Designing a minibinder against a DUF5675 domain-containing protein

A surface that mixes exposed hydrophobic groups with charged side chains poses a double problem: a binder has to cover the nonpolar parts while compensating any polar group that it deprives of water. The site considered here, on a DUF5675 domain-containing protein from Prevotellaceae, is such a surface, with leucines, a tryptophan and a methionine lying among arginines, lysines and glutamates. Every structure and binding verdict below derives from a computed prediction of the interface, not from measurement.

Target sequence: MEIIIRRIALKKGYTIGNLYILPEQANNEEKAVPEWFCNTMEPTARKLTSRMPLTVIRRHKIIGKTAIPTGRYRILITRSRRFGRWLPLLLNVKGFEGIRIHAGNKPEDTKGCILLGFNRRKGYVLDSTRCVLTLVKMMTEAMEKGEKVFVTVK

Starting binder sequence: MAREFLRRLVEDPDFANPDSPAFQAMLASLPPRMRRRLQRLYGKDADNLTDREQEEEGEEFFDEYFQ

Here is the predicted structure of the unmutated complex.
């Protein structure tokens, strides 16, 4: 299962993106078309990339106020002690720890994690809990079929 | 293997609690190696793992369990 987050609005206090899901590939040269699912919200994007050295990332990171580097990250579903729920966890995020996809509506609700919802109000993502639950259900179905789940942030 | 394991963990708050009878019954149904991995990751001793160790053990568990 492949998920694509494309950042579309880079604001001073937050970042808005579009989240797409790549459907299962049909056999024989059919290309999957990314299907829009919802918006995302992250902290301020600072042009970090996964190809940068860790020292460069740490130098430009403002703790709790920086979006993760662009890159492709594997996702597991693990238990979050903070939320008391099983939530997506992004693996090997250079310069960051404990980066999850979780519910939240506004910039104050993230310190580096990815919030889901609909950006119908400036500075907000709405219906966040429903978006997370729906996406997590799709992820669990893919994983139980033996598929790995990845997110590409770009 | 127990299909829908992740779905139950996500959807059922009682199943997601590591101290619950449902979670403990699931642990007891696993091979000893997999049971010990889940107990380290999400049991009473989960605080003994660093974030990096939790990611590495988690990845190995998912690769082995869902193959």
């Amino acid at each position: 299962m492949e998920i694509i987050i494309r950042r579309i609005a880079l604001k001073k206090g937050y970042t808005i993106g579009n989240l797409y899901i790549l459907p299962e590939q049909a056999n024989n040269e059919e290309k999957a078309v990314p299907e829009w699912f919802c918006n995302t919200m992250e902290p301020t994007a600072r042009k970090l990339t996964s190809r940068m050295p860790l020292t460069v990332i740490r130098r430009h990171k403002i703790i709790g106020k920086t979006a993760i580097p662009t890159g492709r990250y594997r996702i597991l579903i693990t238990r979050s002690r903070r939320f008391g729920r099983w939530l997506p966890l992004l693996l090997n995020v250079k310069g960051f720890e404990g980066i999850r996809i979780h519910a939240g509506n506004k910039p104050e609700d993230t310190k580096g994690c990815i919030l889901l919802g609909f950006n119908r109000r400036k500075g907000y993502v709405l219906d966040s809990t429903r978006c997370v639950l729906t996406l997590v259900k799709m992820m669990t179905e893919a994983m139980e079929k033996g598929e790995k789940v990845f997110v590409t942030v770009k | 293997m127990a299909r829908e394991f992740l779905r139950r963990l996500v959807e059922d708050p009682d199943f997601a609690n590591p101290d619950s009878p449902a979670f403990q019954a699931m642990l007891a149904s696993l091979p000893p190696r997999m049971r010990r991995r889940l107990q380290r990751l999400y049991g009473k001793d989960a605080d003994n793992l660093t974030d990096r160790e939790q990611e590495e053990e988690g990845e190995e568990f998912f690769d082995e369990y869902f193959q």

The binder is a helical protein of 67 residues, and all residues cited with higher numbers belong to the target. In the starting model, its first helix sets Leu6 against the target's Thr140 and Met143, Leu9 against Trp86, and Val10 against Val136. The binder's Tyr42 also meets Trp86, and its Asp47 pairs with Arg81. Its fifth helix lies across the target's Leu76, Ile77, Leu89 and Leu91, with Glu59 and Asp63 forming salt bridges to Arg74. Each step alters the best design so far, called the parent, and is compared with it.

1. With E11V+E55D+F66W, the binder is predicted to bind more weakly than the parent. In the parent, Glu55 rests on the target's Leu89 and Leu91 and hydrogen-bonds to the backbone of Asn92, Phe66 lies against Met143 and Glu144, and Glu11 only grazes Lys137. Aspartate, one methylene shorter than glutamate, may fail to reach Asn92. However, the variant cannot be placed reliably on the target, and none of the three changes is isolated. The parent is retained.

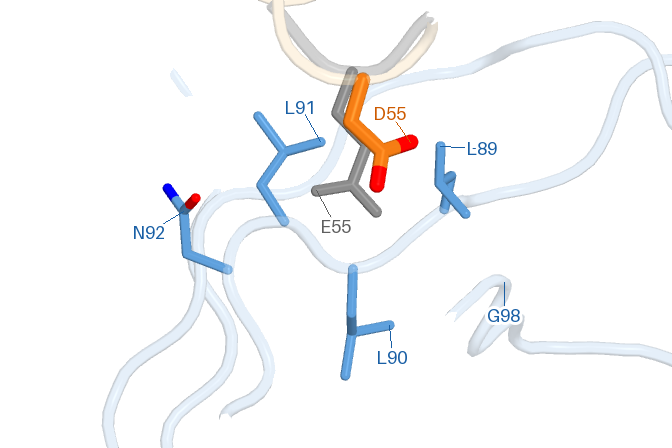
E55D is overlaid on the parent's pose near the target's Leu89, Leu91 and Asn92, with the old side chain gray, the new one orange and target residues blue. Each close-up shows one of several predicted models, with close polar atoms joined by dashes; the text counts only contacts that most of the models share.

2. Following E4K+F5P+V10A, the binder is expected to bind the target more weakly. All three positions lie in its first helix, where Glu4 brushes the target's Glu144, the Phe5 backbone hydrogen-bonds to that same residue, and Val10 contacts Val136. Proline lacks an amide hydrogen and can distort a helix, while alanine offers less nonpolar surface than valine. Either could contribute, but the variant's binding geometry is too uncertain to tell. The changes are discarded.

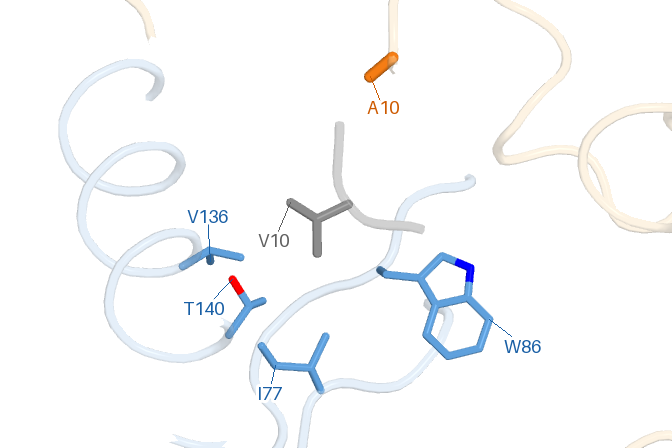
V10A is superimposed on the parent's pose beside the target's Ile77, Trp86, Val136 and Thr140.

3. After Y42F+Q54L+F62Y, the modelled binder holds the target more tightly than the parent does. In the fifth helix, Tyr62 keeps the ring contacts with the target's Leu76 and Met143 and adds a hydrogen bond to the Ile77 backbone, which its hydroxyl makes possible. Leu54 meets Thr78, where glutamine had no consistent partner. In the third helix, Phe42 retains Trp86 but gives up Thr78 and Arg79. Elsewhere, the binder's Asp47 gains a salt bridge to Arg79, and Phe66 draws back from Met143. The added hydrogen bond plausibly helps, although the credit cannot be divided. All three changes are carried forward.

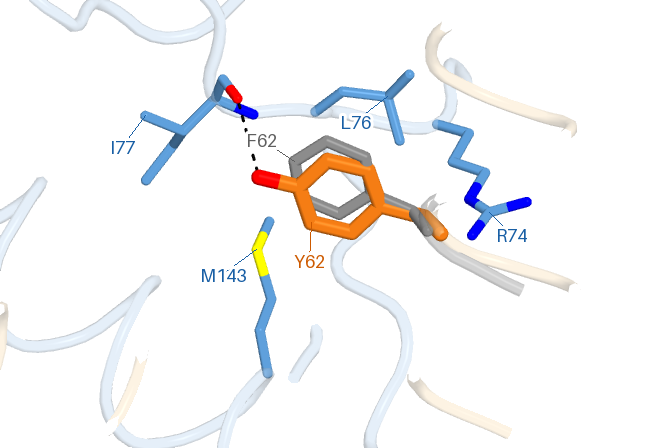
F62Y is shown among the target's Arg74, Leu76, Ile77 and Met143.

4. For the R7M+E55D+G58S+F66K variant, we would expect binding to be far weaker than the parent's. The binder's Arg7, Gly58 and Phe66 make only marginal contacts beforehand, whereas Glu55 has its hydrogen bond to the target's Asn92. No dependable arrangement emerges for the variant. Shortening Glu55 is again a possible cause, as is adding a side chain at position 58 next to the target's Leu76. None of the changes is kept.

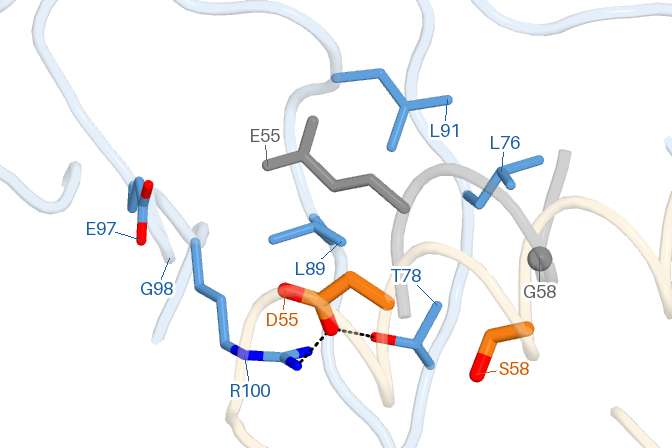
E55D and G58S appear with target residues including Leu76, Thr78, Leu89 and Leu91.

5. Predicted binding with F23S+K44A worsens. Neither Phe23 in the binder's second helix nor Lys44 in its fourth has a persistent target contact, and their replacements merely skim Trp86 and Arg79, respectively. The contacts do not explain the loss, although removing a large aromatic residue might loosen the binder's own core. The parent stands.

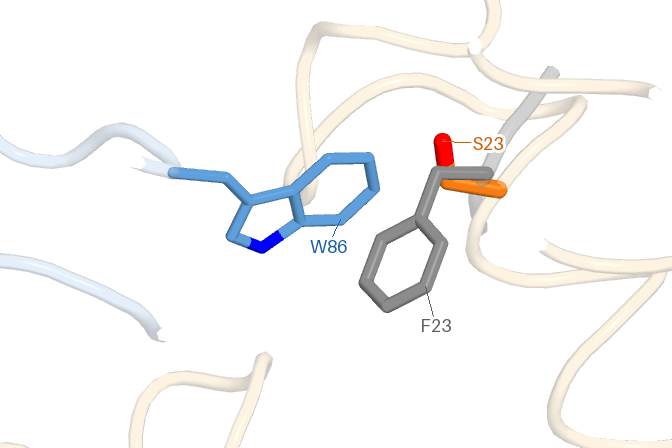
F23S is shown with the target's Trp86.

6. With G58K, the binder is predicted to bind far more weakly than the parent. Gly58, in the fifth helix, lies just within reach of the target's Leu76, and the lysine variant has no well-defined placement. Because the change is made alone, the loss belongs to it. Glycine probably lets the helix approach closely, leaving little room for a long, charged side chain, a reading also compatible with the serine in step 4. Gly58 stays.

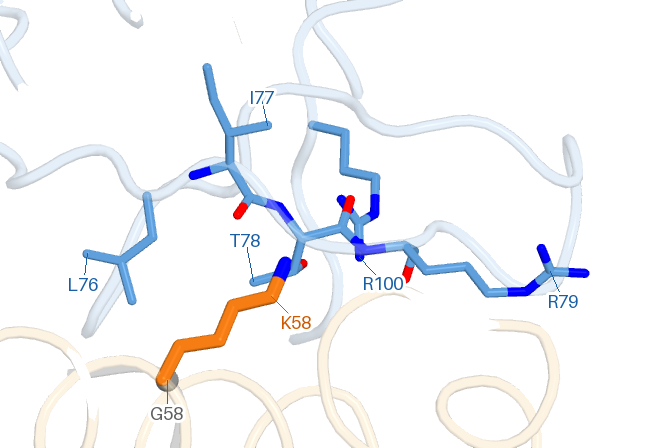
G58K is laid onto the parent's pose near the target's Leu76, Ile77, Thr78 and Arg100.

7. Following A16E, the binder is expected to bind the target more strongly. Ala16, in a binder loop, makes only glancing contact with the target's Trp86. Glu16 lies against both Arg85 and Trp86, forming a salt bridge with the former and a hydrogen bond to the backbone of the latter. Glutamate appears to supply the reach and charge that suit this basic patch. The binder's Arg7 and Val10 also gain contacts, with Glu144 and Lys137 respectively. This variant becomes the parent.

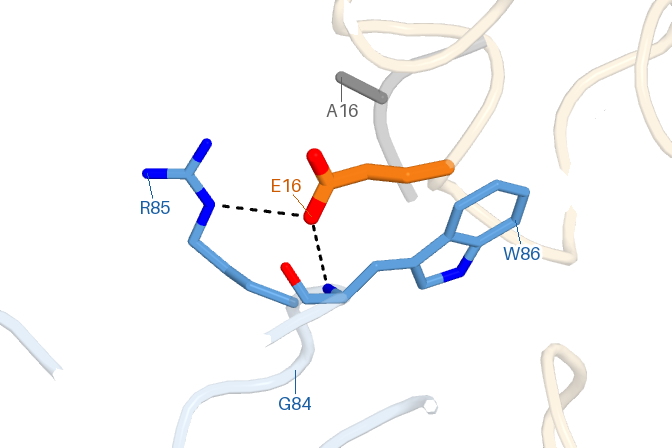
A16E is shown by the target's Gly84, Arg85 and Trp86, with the earlier binder laid onto the new pose.

8. After K44L, the modelled binder holds the target more loosely than the parent does. The binder's Lys44 has no regular partner across the interface, and Leu44 scarcely reaches the target's Arg79, so direct contacts offer no explanation. Since alanine here also accompanies a loss in step 5, lysine may serve the fourth helix or the binder's charge balance better than a nonpolar residue does. Lys44 is retained.

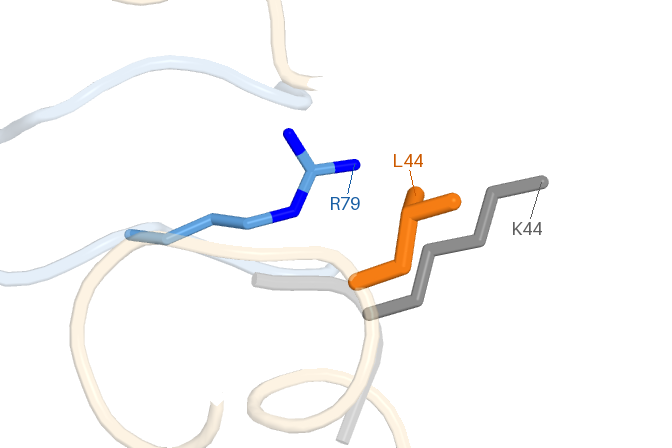
K44L is shown alongside the target's Arg79.

9. For the L9W+L38F variant, we would expect binding to be stronger than the parent's. In the first helix, Leu9 contacts only the target's Trp86, whereas the larger Trp9 spans Ile77, Trp86, Val136 and Thr140. In the third helix, Phe38 reaches Trp86, where leucine had no lasting target contact. The binder's Tyr62 also settles against Ile77. The two rings seem to fill nonpolar space more completely, though their separate contributions are unknown. Both are adopted.

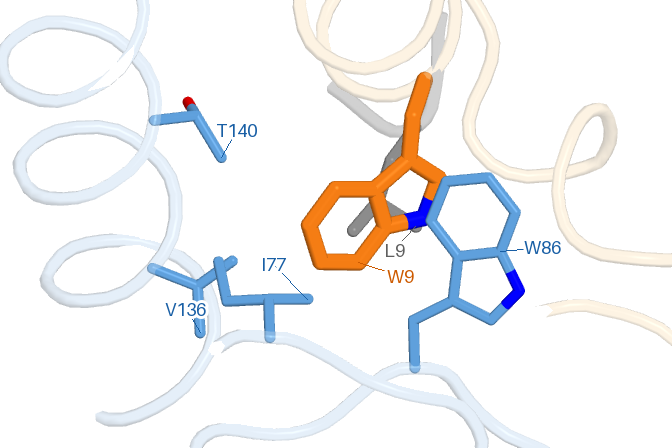
L9W appears among the target's Ile77, Trp86, Val136 and Thr140.

10. Computed binding with E16Q+Y62M worsens sharply. In the parent, Glu16 pairs with the target's Arg85, and Tyr62 covers Leu76 and Ile77 while hydrogen-bonding to the Ile77 backbone. Glutamine lacks the charge for a salt bridge, and methionine has neither ring nor hydroxyl. Two separate anchors may thus be weakened together, but the variant yields no trustworthy complex in which to check this. The parent is kept.

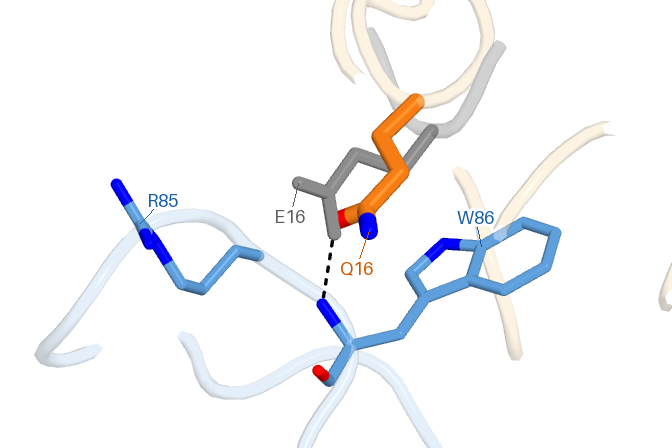
E16Q is shown with the target's Arg85 and Trp86.

11. With F5Y+D47R, the binder is predicted to bind far more weakly than the parent. Asp47, in the fourth helix, forms a salt bridge with the target's Arg79 and lies against Arg81, whereas Arg47 only brushes Arg81. Phe5 rests on Trp86 in this parent, but Tyr5 hardly meets it. The binder's Trp9 also loses Thr140 and its Tyr62 loses close packing with Ile77, although the Leu49 backbone gains a hydrogen bond to Arg81. Repulsion from the two target arginines is a reasonable inference, but the tyrosine may share responsibility. Both changes are dropped.

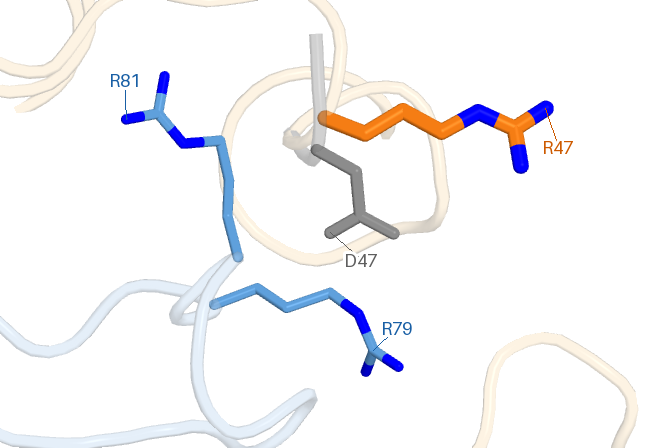
D47R is shown near the target's Arg79 and Arg81.

12. Following L6K+F42L+E59R, the binder is expected to bind the target much more weakly. The parent's Leu6 contacts the target's Thr140 and Met143, Phe42 contacts Thr78 and Trp86, and Glu59 lies on Leu91 while pairing with Arg74. The changes put a charge into a largely nonpolar contact, remove a ring beside Trp86 and reverse a charge near Arg74. With the variant's position unresolved, these possible costs cannot be ranked. The parent is unchanged.

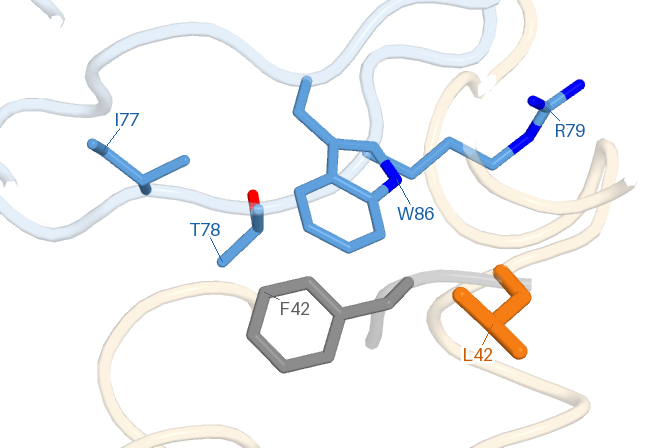
F42L is overlaid on the parent's pose with the target's Ile77, Thr78, Arg79 and Trp86.

13. After R7E+V10F+F42M+E55L, the modelled binder holds the target far more loosely than the parent does. No reliable complex is obtained, so interpretation rests on the parent's contacts. Glu7 would bring a like charge toward the target's Glu144, and Phe10 might crowd Lys137 and Thr140. Met42 lacks the ring that meets Trp86, and the Leu55 side chain cannot hydrogen-bond to Asn92. Any of these could matter, and all are set aside.

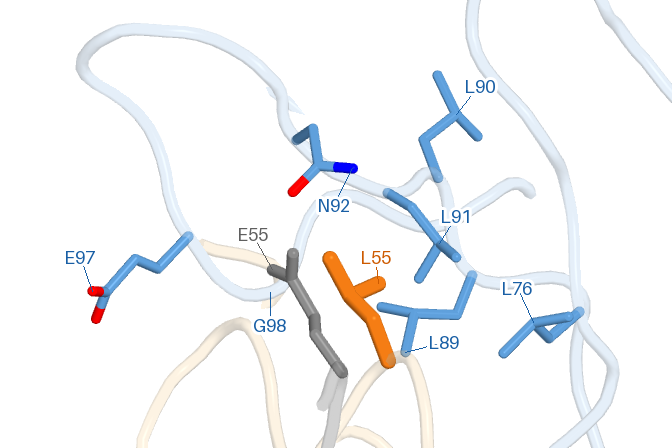
E55L is superimposed on the parent's pose near the target's Leu89, Leu91, Asn92 and Glu97.

14. For the M26Y+L41A+E56R+E59R variant, we would expect binding to be stronger than the parent's. Binder positions 26 and 56 have no sustained target contact before or after, and Ala41 preserves the main-chain hydrogen bond that leucine made with the target's Arg79. Arg59 still lies on Leu91 but forfeits the salt bridge to Arg74. Elsewhere in the binder, Pro18 gains contact with Arg79, Arg7 loses its backbone hydrogen bond to Glu144, and Leu54 leaves Thr78 and Leu89. These contacts do not account for the gain, but E59R, also present in step 12, is evidently tolerated in this combination. All four changes enter the parent.

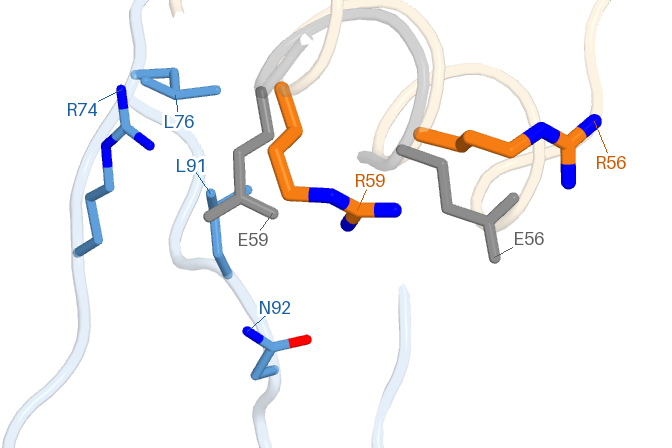
E59R and E56R are shown with the target's Arg74, Leu76, Leu91 and Asn92.

15. Predicted binding with E4H holds at about the parent's level. Both glutamate and histidine at this first-helix position only graze the target's Glu144, and the binder's Arg7 regains its backbone hydrogen bond to that residue without a clear benefit. Position 4 appears too peripheral for this exchange to matter, and the parent is retained.

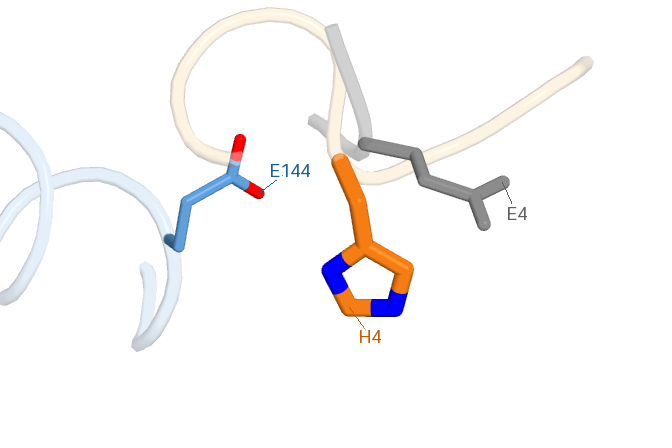
E4H is shown beside the target's Glu144.

16. With F15G+E16G+R52K+R59G, the binder is predicted to bind far more weakly than the parent. In the loop, Gly15 loses phenylalanine's contact with the target's Trp86, and Gly16 makes a main-chain hydrogen bond to Trp86 but no salt bridge to Arg85. In the fifth helix, Lys52 touches Glu97 without arginine's salt bridge, and Gly59 no longer covers Leu91. The binder's Trp9 and Phe66 also lose contacts, and new ones from Arg7, Pro18 and Asp19 do not compensate. Lost side-chain interactions and added flexibility may both contribute. The changes are rejected.

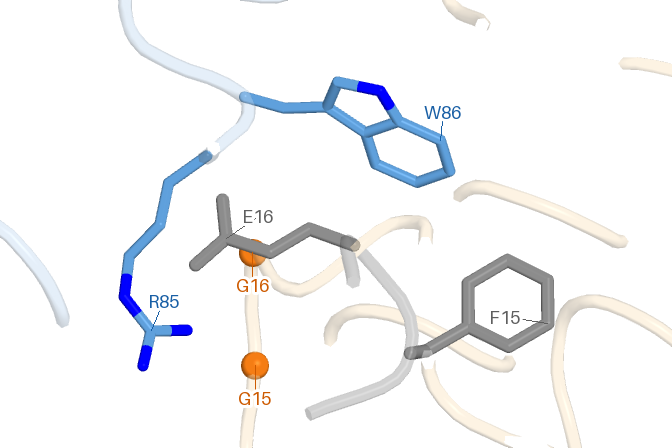
E16G and F15G appear by the target's Arg85 and Trp86, with the earlier binder laid onto the new pose.

The best design overall comes from step 14 and carries L9W+A16E+M26Y+L38F+L41A+Y42F+Q54L+E56R+E59R+F62Y. It is predicted to bind far more strongly than the starting design, and its interface is modelled with confidence.

Final binder sequence: MAREFLRRWVEDPDFENPDSPAFQAYLASLPPRMRRRFQRAFGKDADNLTDRELEREGREFYDEYFQ

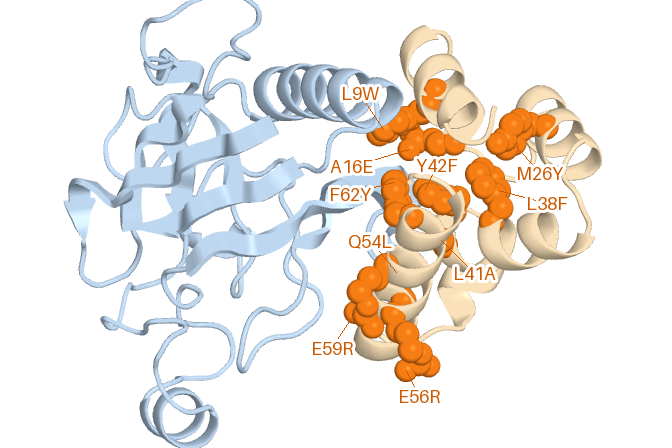
The whole final complex is shown with the target pale blue, the binder pale orange and the side chains that differ from the start as orange spheres.

The predictions favor a binder that surrounds the target's Trp86 with aromatic side chains, here Phe5, Trp9, Phe15, Phe23, Phe38 and Phe42, with Trp9 also reaching the target helix that Leu6 and Val10 cover. Around this nonpolar center they favor acidic residues facing the target's arginines. Glu16 opposite Arg85 has the clearest support, from a change made alone, while Asp47 opposite Arg79 is supported less directly and Asp63 opposite Arg74 only by the models. Along the binder's fifth helix, the preferred design has glycine at 58, tyrosine at 62 and glutamate at 55 for hydrogen bonds to the target backbone, arginine at 52 facing Glu97, and a long side chain at 59, not necessarily acidic, over Leu91.

The changes to avoid most clearly are lysine at binder position 58 and leucine at 44, each of which weakens predicted binding by itself. With less certainty, because they occur only in combinations, the predictions also disfavor shortening Glu55 or making it nonpolar, neutralizing Glu16, placing a positive charge at 6 or 47, and removing the aromatic rings at 15, 42 or 62.